Biochemist: The site on this target, an Arc family DNA-binding protein from an unclassified Mesorhizobium, is mostly helical and mixes small, greasy and charged side chains. How does a 68-residue minibinder cover the nonpolar surface while satisfying the polar groups around it?

The target sequence is: MFSTVNISPLMGSTPLVGLSPLVLNKTGLSGNGEEIFMAKRGDSPTADLKVRMKEPLRAAIEAAATANGVSMNAEAVARLQRTFSDDEAMGGQAIVNIVHELVISFGAAGENAARAAGHAWTAGEWLKDADCYREAVASTVAALLVRSPDWKSKSGRNAHFNAIKSWVAFHDANYPATED

The starting binder is: MTNYEKYYIKLKKYFKENGMDVDDDDIKLFAFISSMFGGKPTEYSKKLLVELFKKAGIDVDEDVFDLD

Predicted starting complex, target first:
């Protein structure tokens, strides 16, 4: 239930390191060893971290490491690094948390609207239903307002309301209600 | 009547009957927000609406959101 991430182009291809370590031909026997040597040794110090986890997660890490041809440690580190990189790409943890809440509100509202209408629709199905979709949109707006920093103050609520009234006035002037 | 107008009337009556002093601008704002759900918000949406009111210091019963 975390797929709150924006649609990244390719989740499995996030570049973690940009460098062929050497290629160097490795060892190159070149007089440039110092230059290459520094690049090859430029990593930060490592530290050990012991993590306890339930067996299903450990087994999932082991299976992924095997499929990728790396050690379990390397697989775990790559996955941890990826979460920080993805969080940063979305604007940081504070934004990630908001996105998560919006997705939950959107999905729960749509699913509940389908269920209230007597359907056991999947997301792919209720997203195509106008009533369910409107419920999901309305719930998402309400969820954003609940998190507004100025919702507790009357002047803050007025500012939101004035913005909404401007939208309604624009819509009414350009799309008269009789066309619905 | 539009759902907005129905909610405005219903909320104003609800607040008066419960001795709540809610400003008219707030009644209008919350009537508009409630109308975004149509006249029959789901149970999930009602809980979200109650939370939204509560964060503004306004306590309402979920039943207020059912029109008709």
């Amino acid at each position: 239930m975390f797929s709150t991430v924006n649609i990244s182009p390719l989740m499995g291809s996030t570049p973690l390191v940009g460098l062929s370590p050497l290629v160097l031909n490795k060892t190159g026997l070149s007089g440039n060893g110092e230059e290459i040597f520094m690049a090859k040794r430029g990593d930060s110090p490592t530290a050990d971290l012991k993590v306890r986890m339930k067996e299903p997660l450990r087994a999932a890490i082991e299976a992924a490491a095997t499929a990728n041809g790396v050690s379990m440690n390397a697989e775990a580190v790559a996955r941890l690094q990826r979460t920080f990189s993805d969080d940063e790409a979305m604007g940081g943890q504070a934004i990630v948390n908001i996105v998560h809440e919006l997705v939950i509100s959107f999905g729960a509202a749509g699913e509940n609207a389908a269920r209230a209408a007597g359907h056991a629709w999947t997301a792919g199905e209720w997203l195509k239903d106008a009533d369910c979709y409107r419920e999901a949109v309305a719930s998402t707006v309400a969820a954003l307002l609940v998190r507004s920093p100025d919702w507790k103050s009357k002047s803050g609520r007025n500012a939101h309301f004035n913005a909404i009234k401007s939208w309604v006035a624009f819509h009414d002037a350009n799309y008269p209600a009789t066309e619905d | 009547m539009t759902n907005y107008e129905k909610y405005y009337i219903k909320l104003k009556k609800y607040f008066k009957e419960n001795g709540m002093d809610v400003d008219d601008d707030d009644i209008k704002l919350f009537a508009f927000i409630s109308s975004m759900f149509g006249g029959k918000p789901t149970e999930y949406s009602k809980k979200l609406l109650v939370e939204l009111f509560k964060k503004a210091g306004i306590d309402v019963d979920e039943d207020v959101f059912d029109l008709d």

Structural biologist: It starts by laying its second and third helices, and the loop between them, across the site. Every structure and outcome here is a computed prediction, untested by experiment.

Biochemist: Should the binder substitutions Phe32Arg and Tyr44Met be avoided?

Structural biologist: As a pair, yes: predicted binding drops. In the starting design, Phe32 rests on target Ile164, while Tyr44 lies along target Ala108, Ala109 and Asn112 and hydrogen-bonds to Ser105. The variant has no reliable pose. Losing either ring could matter, and methionine has no hydroxyl to offer.

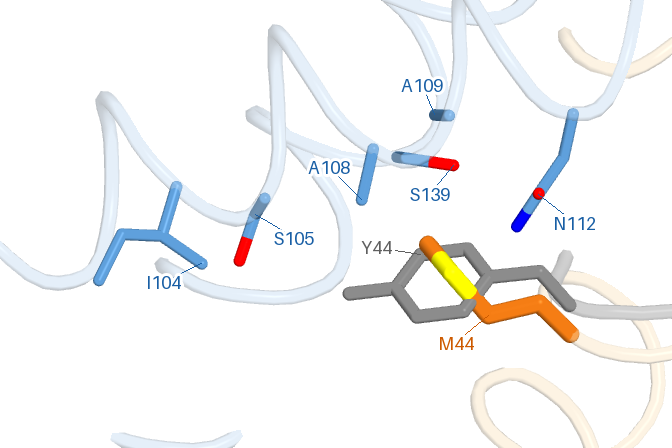
Tyr44Met near target Ser105, Ala108, Ala109 and Asn112, with the old side chain gray, the new one orange and target residues blue. The close-ups each come from a single predicted structure, whose polar contacts are dashed; only those that persist from model to model count as bonds in the text.

Biochemist: Do Lys28Ile and Phe37Met give the target a stronger partner than the starting design?

Structural biologist: No, a weaker one is predicted. Lys28 leans on target Phe161, and Phe37 covers target Ala138 and Ser139. The new binder cannot be placed with confidence. A broad ring may cover those small residues better than a flexible chain, but either substitution could be responsible.

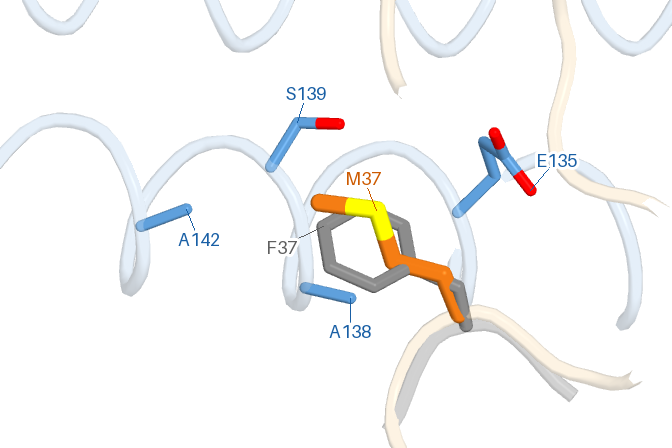
Phe37Met beside target Glu135, Ala138, Ser139 and Ala142.

Biochemist: After Lys28Glu alone, does the binder attach better?

Structural biologist: Yes, it is predicted to attach better. Glutamate keeps the contact with target Phe161, and binder Asp26 now reaches target Lys154. With Lys154 and Arg157 in this region of the target, a negative charge plausibly fits better than a positive one. This variant becomes the current lead.

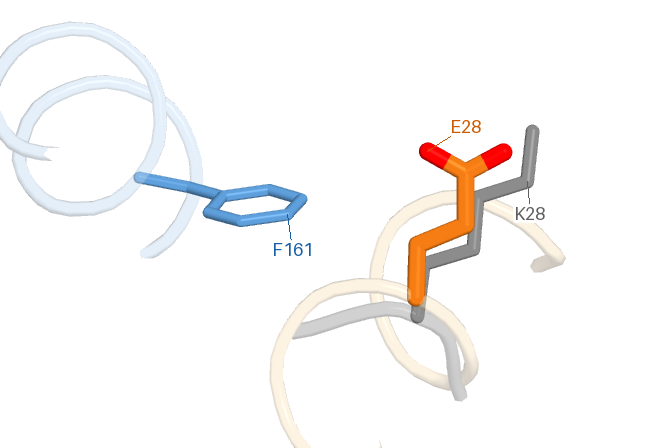
Lys28Glu next to target Phe161.

Biochemist: Should we steer clear of Phe32Trp with Leu52Glu?

Structural biologist: Yes, computed binding falls sharply. In the current lead, Phe32 touches target Phe161 and Ile164. Leu52 nestles among target Ala142, Leu145, Val146 and Trp151, and its backbone hydrogen-bonds to Trp151. No dependable pose remains. Burying a carboxylate there is probably costly, though the larger tryptophan may also fit poorly.

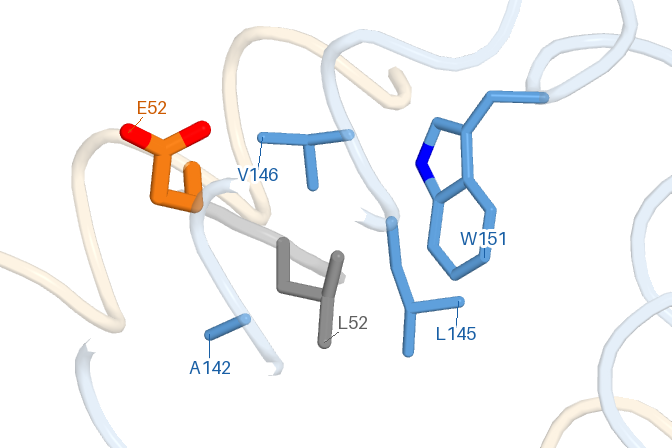
Leu52Glu among target Ala142, Leu145, Val146 and Trp151.

Biochemist: Would Leu29Phe with Phe32Glu make a stronger partner than the current lead?

Structural biologist: No, a weaker one, by prediction. Leu29 contacts target Trp151, Arg157 and Phe161; phenylalanine gives up Arg157 but adds His160 and Ile164. Glu32 makes no lasting contact where the ring lay on Phe161 and Ile164. Elsewhere, binder Ala56 gains Trp151, while Ile33 loses it and Asp26 slips off Lys154. I suspect the missing ring at 32.

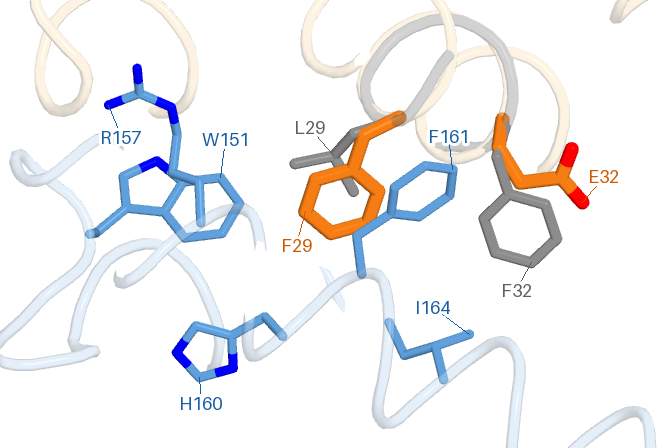
Leu29Phe and Phe32Glu facing target Trp151, Arg157, His160, Phe161 and Ile164.

Biochemist: With Leu29Phe and Lys55Glu, does the binder hold on better?

Structural biologist: Yes, the modelled hold improves. Phe29 retains leucine's partners and extends to target His160 and Ile164, although binder Ile33 loses Trp151. Glu55 stays against target Val146, as lysine did, and adds a salt bridge to Lys152. Fuller aromatic packing and charge pairing may both help. Both are carried into the current lead.

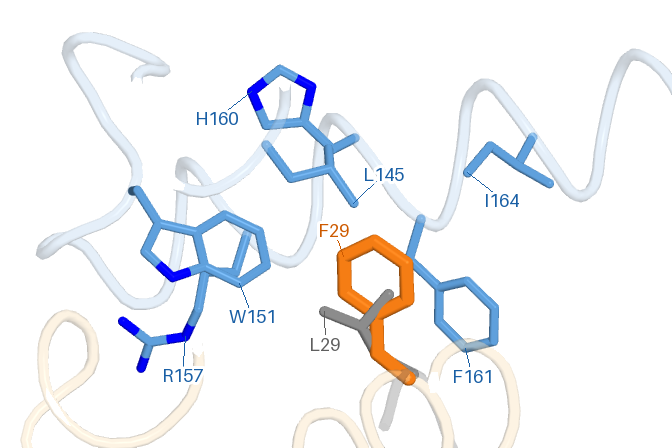
Leu29Phe amid target Trp151, Arg157, His160, Phe161 and Ile164.

Biochemist: Are Phe29Leu and Phe30Tyr a combination to avoid?

Structural biologist: Yes, predicted binding drops steeply. Going back to leucine surrenders target His160 and Ile164. Phe30 lay against target Trp151 and Arg157, whereas tyrosine hydrogen-bonds to Trp151 instead. Binder Ile33 regains Trp151, but Leu52 loses its backbone bond to it. The new hydrogen bond apparently cannot make up for these losses.

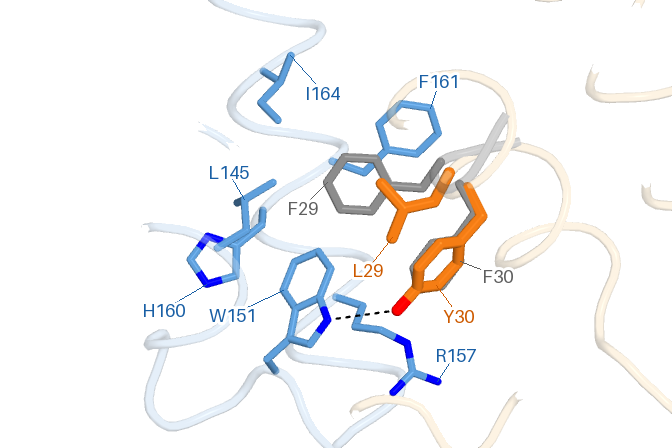
Phe29Leu and Phe30Tyr around target Trp151, Arg157, His160, Phe161 and Ile164.

Biochemist: Does the target get a stronger partner from Asp26His with Phe37Met?

Structural biologist: No, a much weaker one is expected, with no trustworthy pose. Asp26 forms a salt bridge with target Arg157, which histidine cannot reproduce, and the ring at 37 again disappears from target Ala138 and Ser139. Methionine has not been tried alone there, so its share is uncertain.

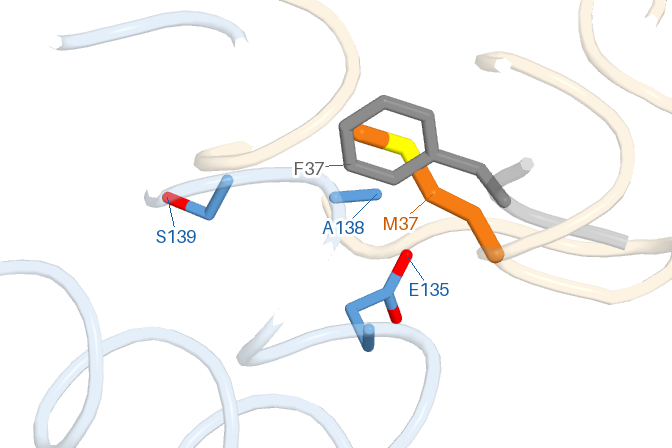
Phe37Met by target Glu135, Ala138 and Ser139.

Biochemist: After Leu48Phe and Glu51Asp, is attachment better?

Structural biologist: No, the binder is predicted to attach less well. Leu48 sits on target Ser139 and Ala142, but phenylalanine keeps only Ser139. Glu51 grazes target Val146, and the shorter aspartate has no stable contact. Binder Ser45 also loses a hydrogen bond it makes to Ser139 in the current lead. Perhaps the rigid ring seats badly.

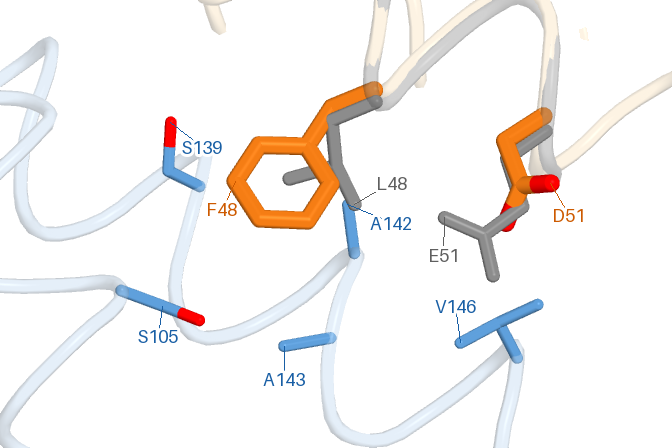
Leu48Phe and Glu51Asp near target Ser139, Ala142 and Val146.

Biochemist: Should Pro41His with Glu51Met be avoided?

Structural biologist: Yes, modelled binding falls a long way. Met51 makes fuller contact with target Val146, while His41 loses proline's light touch on target Glu135. Binder Phe37 gains Glu135, but Thr42 loses its backbone hydrogen bond to that residue, and Ser45 its bond to Ser139. Proline may hold the loop in shape for those bonds, though this pair cannot prove it.

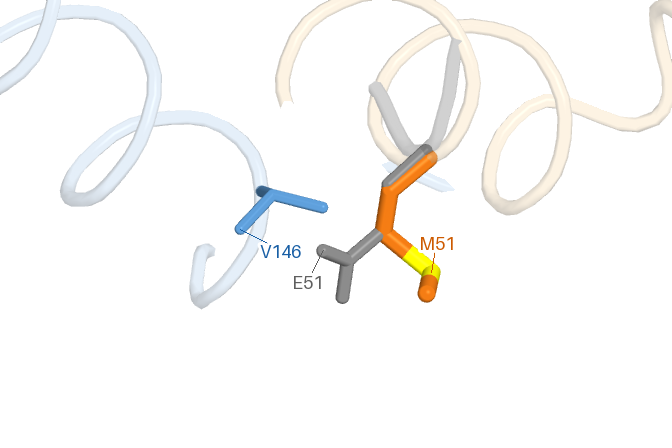
Glu51Met alongside target Val146.

Biochemist: Do Glu51Asp and Ala56Ile produce a stronger partner?

Structural biologist: No, the prediction is a weaker one. Position 51 still only brushes target Val146. Ile56 keeps alanine's contact with target Arg157 and adds Trp151, but binder Phe30 loses Arg157 and Leu52 loses Leu145. The extra bulk may displace its neighbours, although Asp51 now features in two weaker variants.

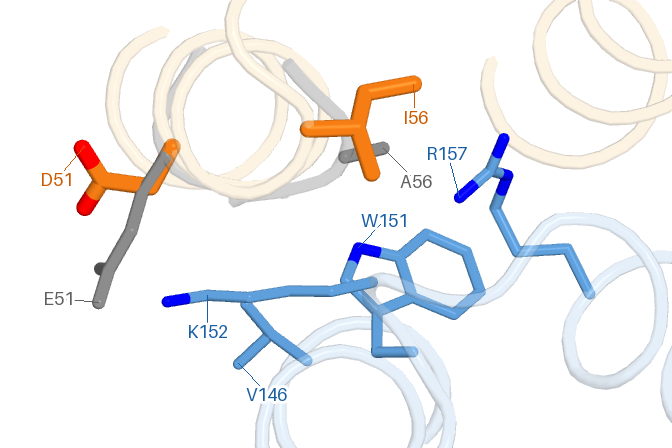
Ala56Ile and Glu51Asp near target Val146, Trp151, Lys152 and Arg157.

Biochemist: Does the binder attach better with Phe30Arg and Ile33Phe?

Structural biologist: No, far less well in the prediction, and its position becomes uncertain. Phe30 lies on target Trp151 and Arg157, and Ile33 on Leu145. Arginine would bring a positive charge up against Arg157, and phenylalanine may be too large at 33.

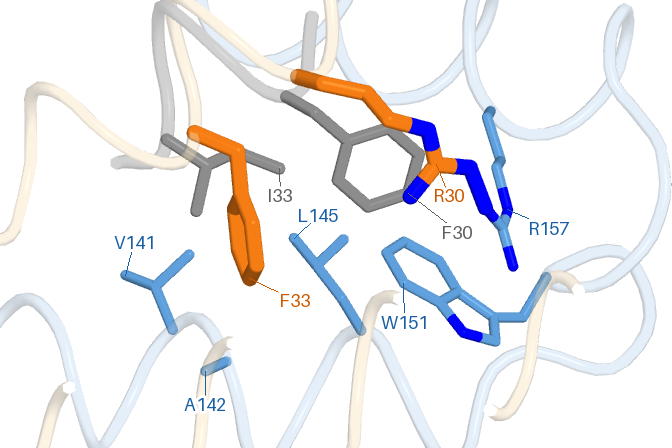
Ile33Phe and Phe30Arg with target Val141, Ala142, Leu145, Trp151 and Arg157.

Biochemist: Is Asp26Ile on its own something to avoid?

Structural biologist: Yes, computed binding drops heavily, and no convincing pose emerges. Isoleucine cannot form aspartate's salt bridge to target Arg157. Since this is the only substitution, and the variant with histidine here also fares badly, I infer that the charge pair is an important anchor.

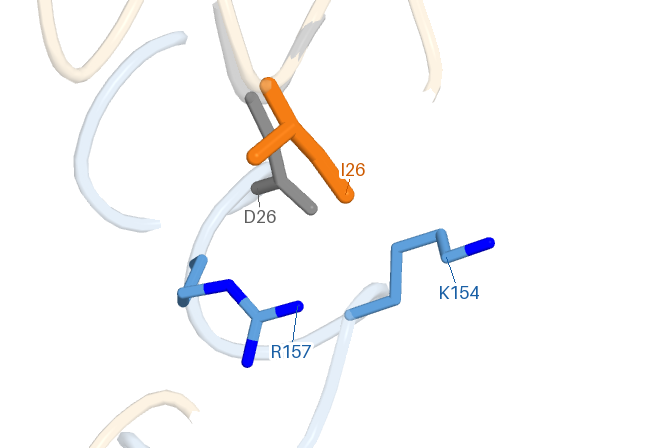
Asp26Ile near target Lys154 and Arg157, with the variant laid onto the earlier design's pose.

Biochemist: Would Thr42Ser with Leu48Met give the target a stronger partner?

Structural biologist: Yes, a stronger one is predicted. Serine preserves threonine's hydrogen bonding to target Glu135, including through the backbone, and rests on Asn112 instead of Ala113. Met48 keeps target Ser139 and Ala142. Binder Phe37 gains Ala142, and Ser45 settles against Glu135 while losing its bond to Ser139. A smaller residue and a more flexible one may allow closer seating, but their effects cannot be separated. This becomes the current lead.

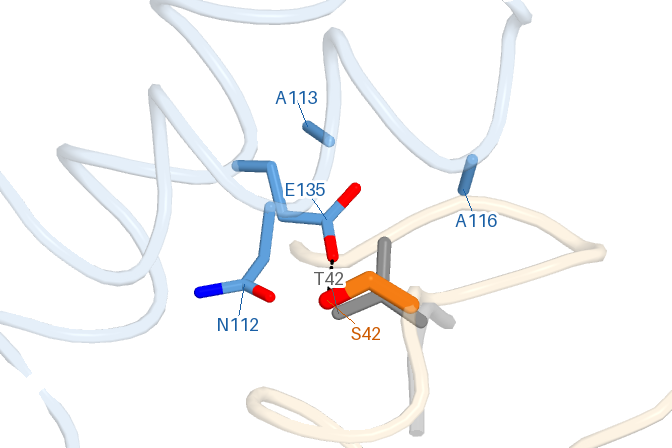
Thr42Ser near target Asn112, Ala113, Ala116 and Glu135.

Biochemist: After Ile33Val and Ser42Asp, does it attach better?

Structural biologist: No, predicted attachment is much poorer, without a credible pose. Valine shortens the side chain that reaches target Leu145. Aspartate replaces a hydroxyl bonded to target Glu135 with a like charge, so repulsion is a plausible cause.

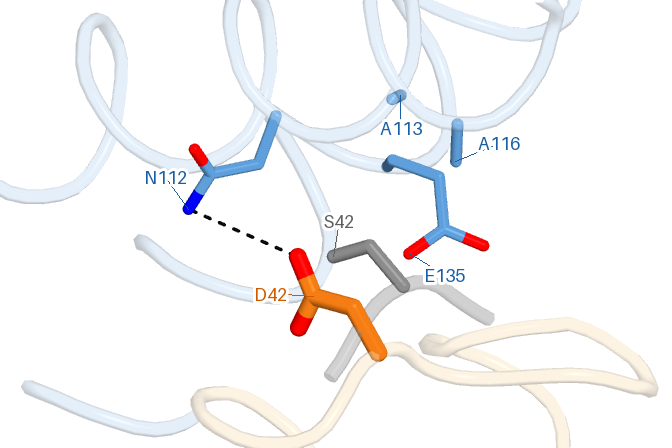
Ser42Asp beside target Asn112, Ala113, Ala116 and Glu135.

Biochemist: Which design comes out best overall?

Structural biologist: The one carrying Lys28Glu, Leu29Phe, Thr42Ser, Leu48Met and Lys55Glu. It is predicted to bind far better than the start, with a confidently modelled interface.

Its sequence is: MTNYEKYYIKLKKYFKENGMDVDDDDIEFFAFISSMFGGKPSEYSKKMLVELFKEAGIDVDEDVFDLD

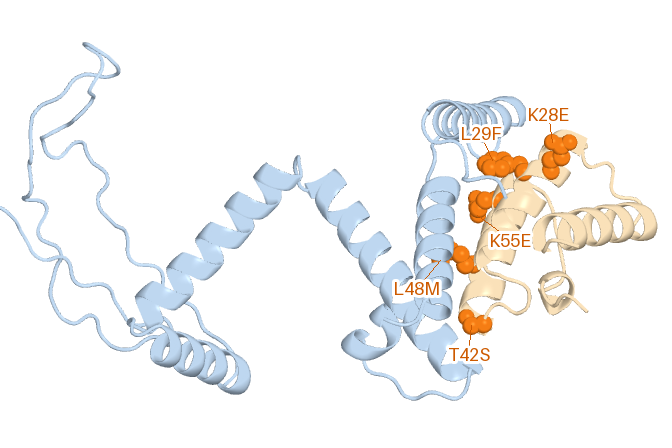
The whole final complex, with the target pale blue, the binder pale orange and side chains that differ from the start as orange spheres.

Biochemist: So what does this target want from a binder?

Structural biologist: The predictions favor a nonpolar centre: phenylalanines at binder positions 29, 30 and 32 over the target surface from Trp151 to Ile164, with Ile33 and Leu52 against Leu145. Phe37, Tyr44 and Met48 cover the small residues further along.

Around that centre, they favor acids near the target's bases. Binder Asp26 pairs with Arg157, Asp23 and Asp25 with Lys154, and Glu55 with Lys152, while position 28 does better as glutamate than lysine. Target Glu135 is met by the hydroxyls of Ser42 and Ser45 and the backbone of a loop that retains Pro41.

The clearest thing to avoid is losing Asp26. On the less certain evidence of paired substitutions, the predictions also disfavor charges at 30, 32 or 52, an acid at 42, resizing Ile33, giving up the rings at 37 or 44, a ring at 48 and extra bulk at 56.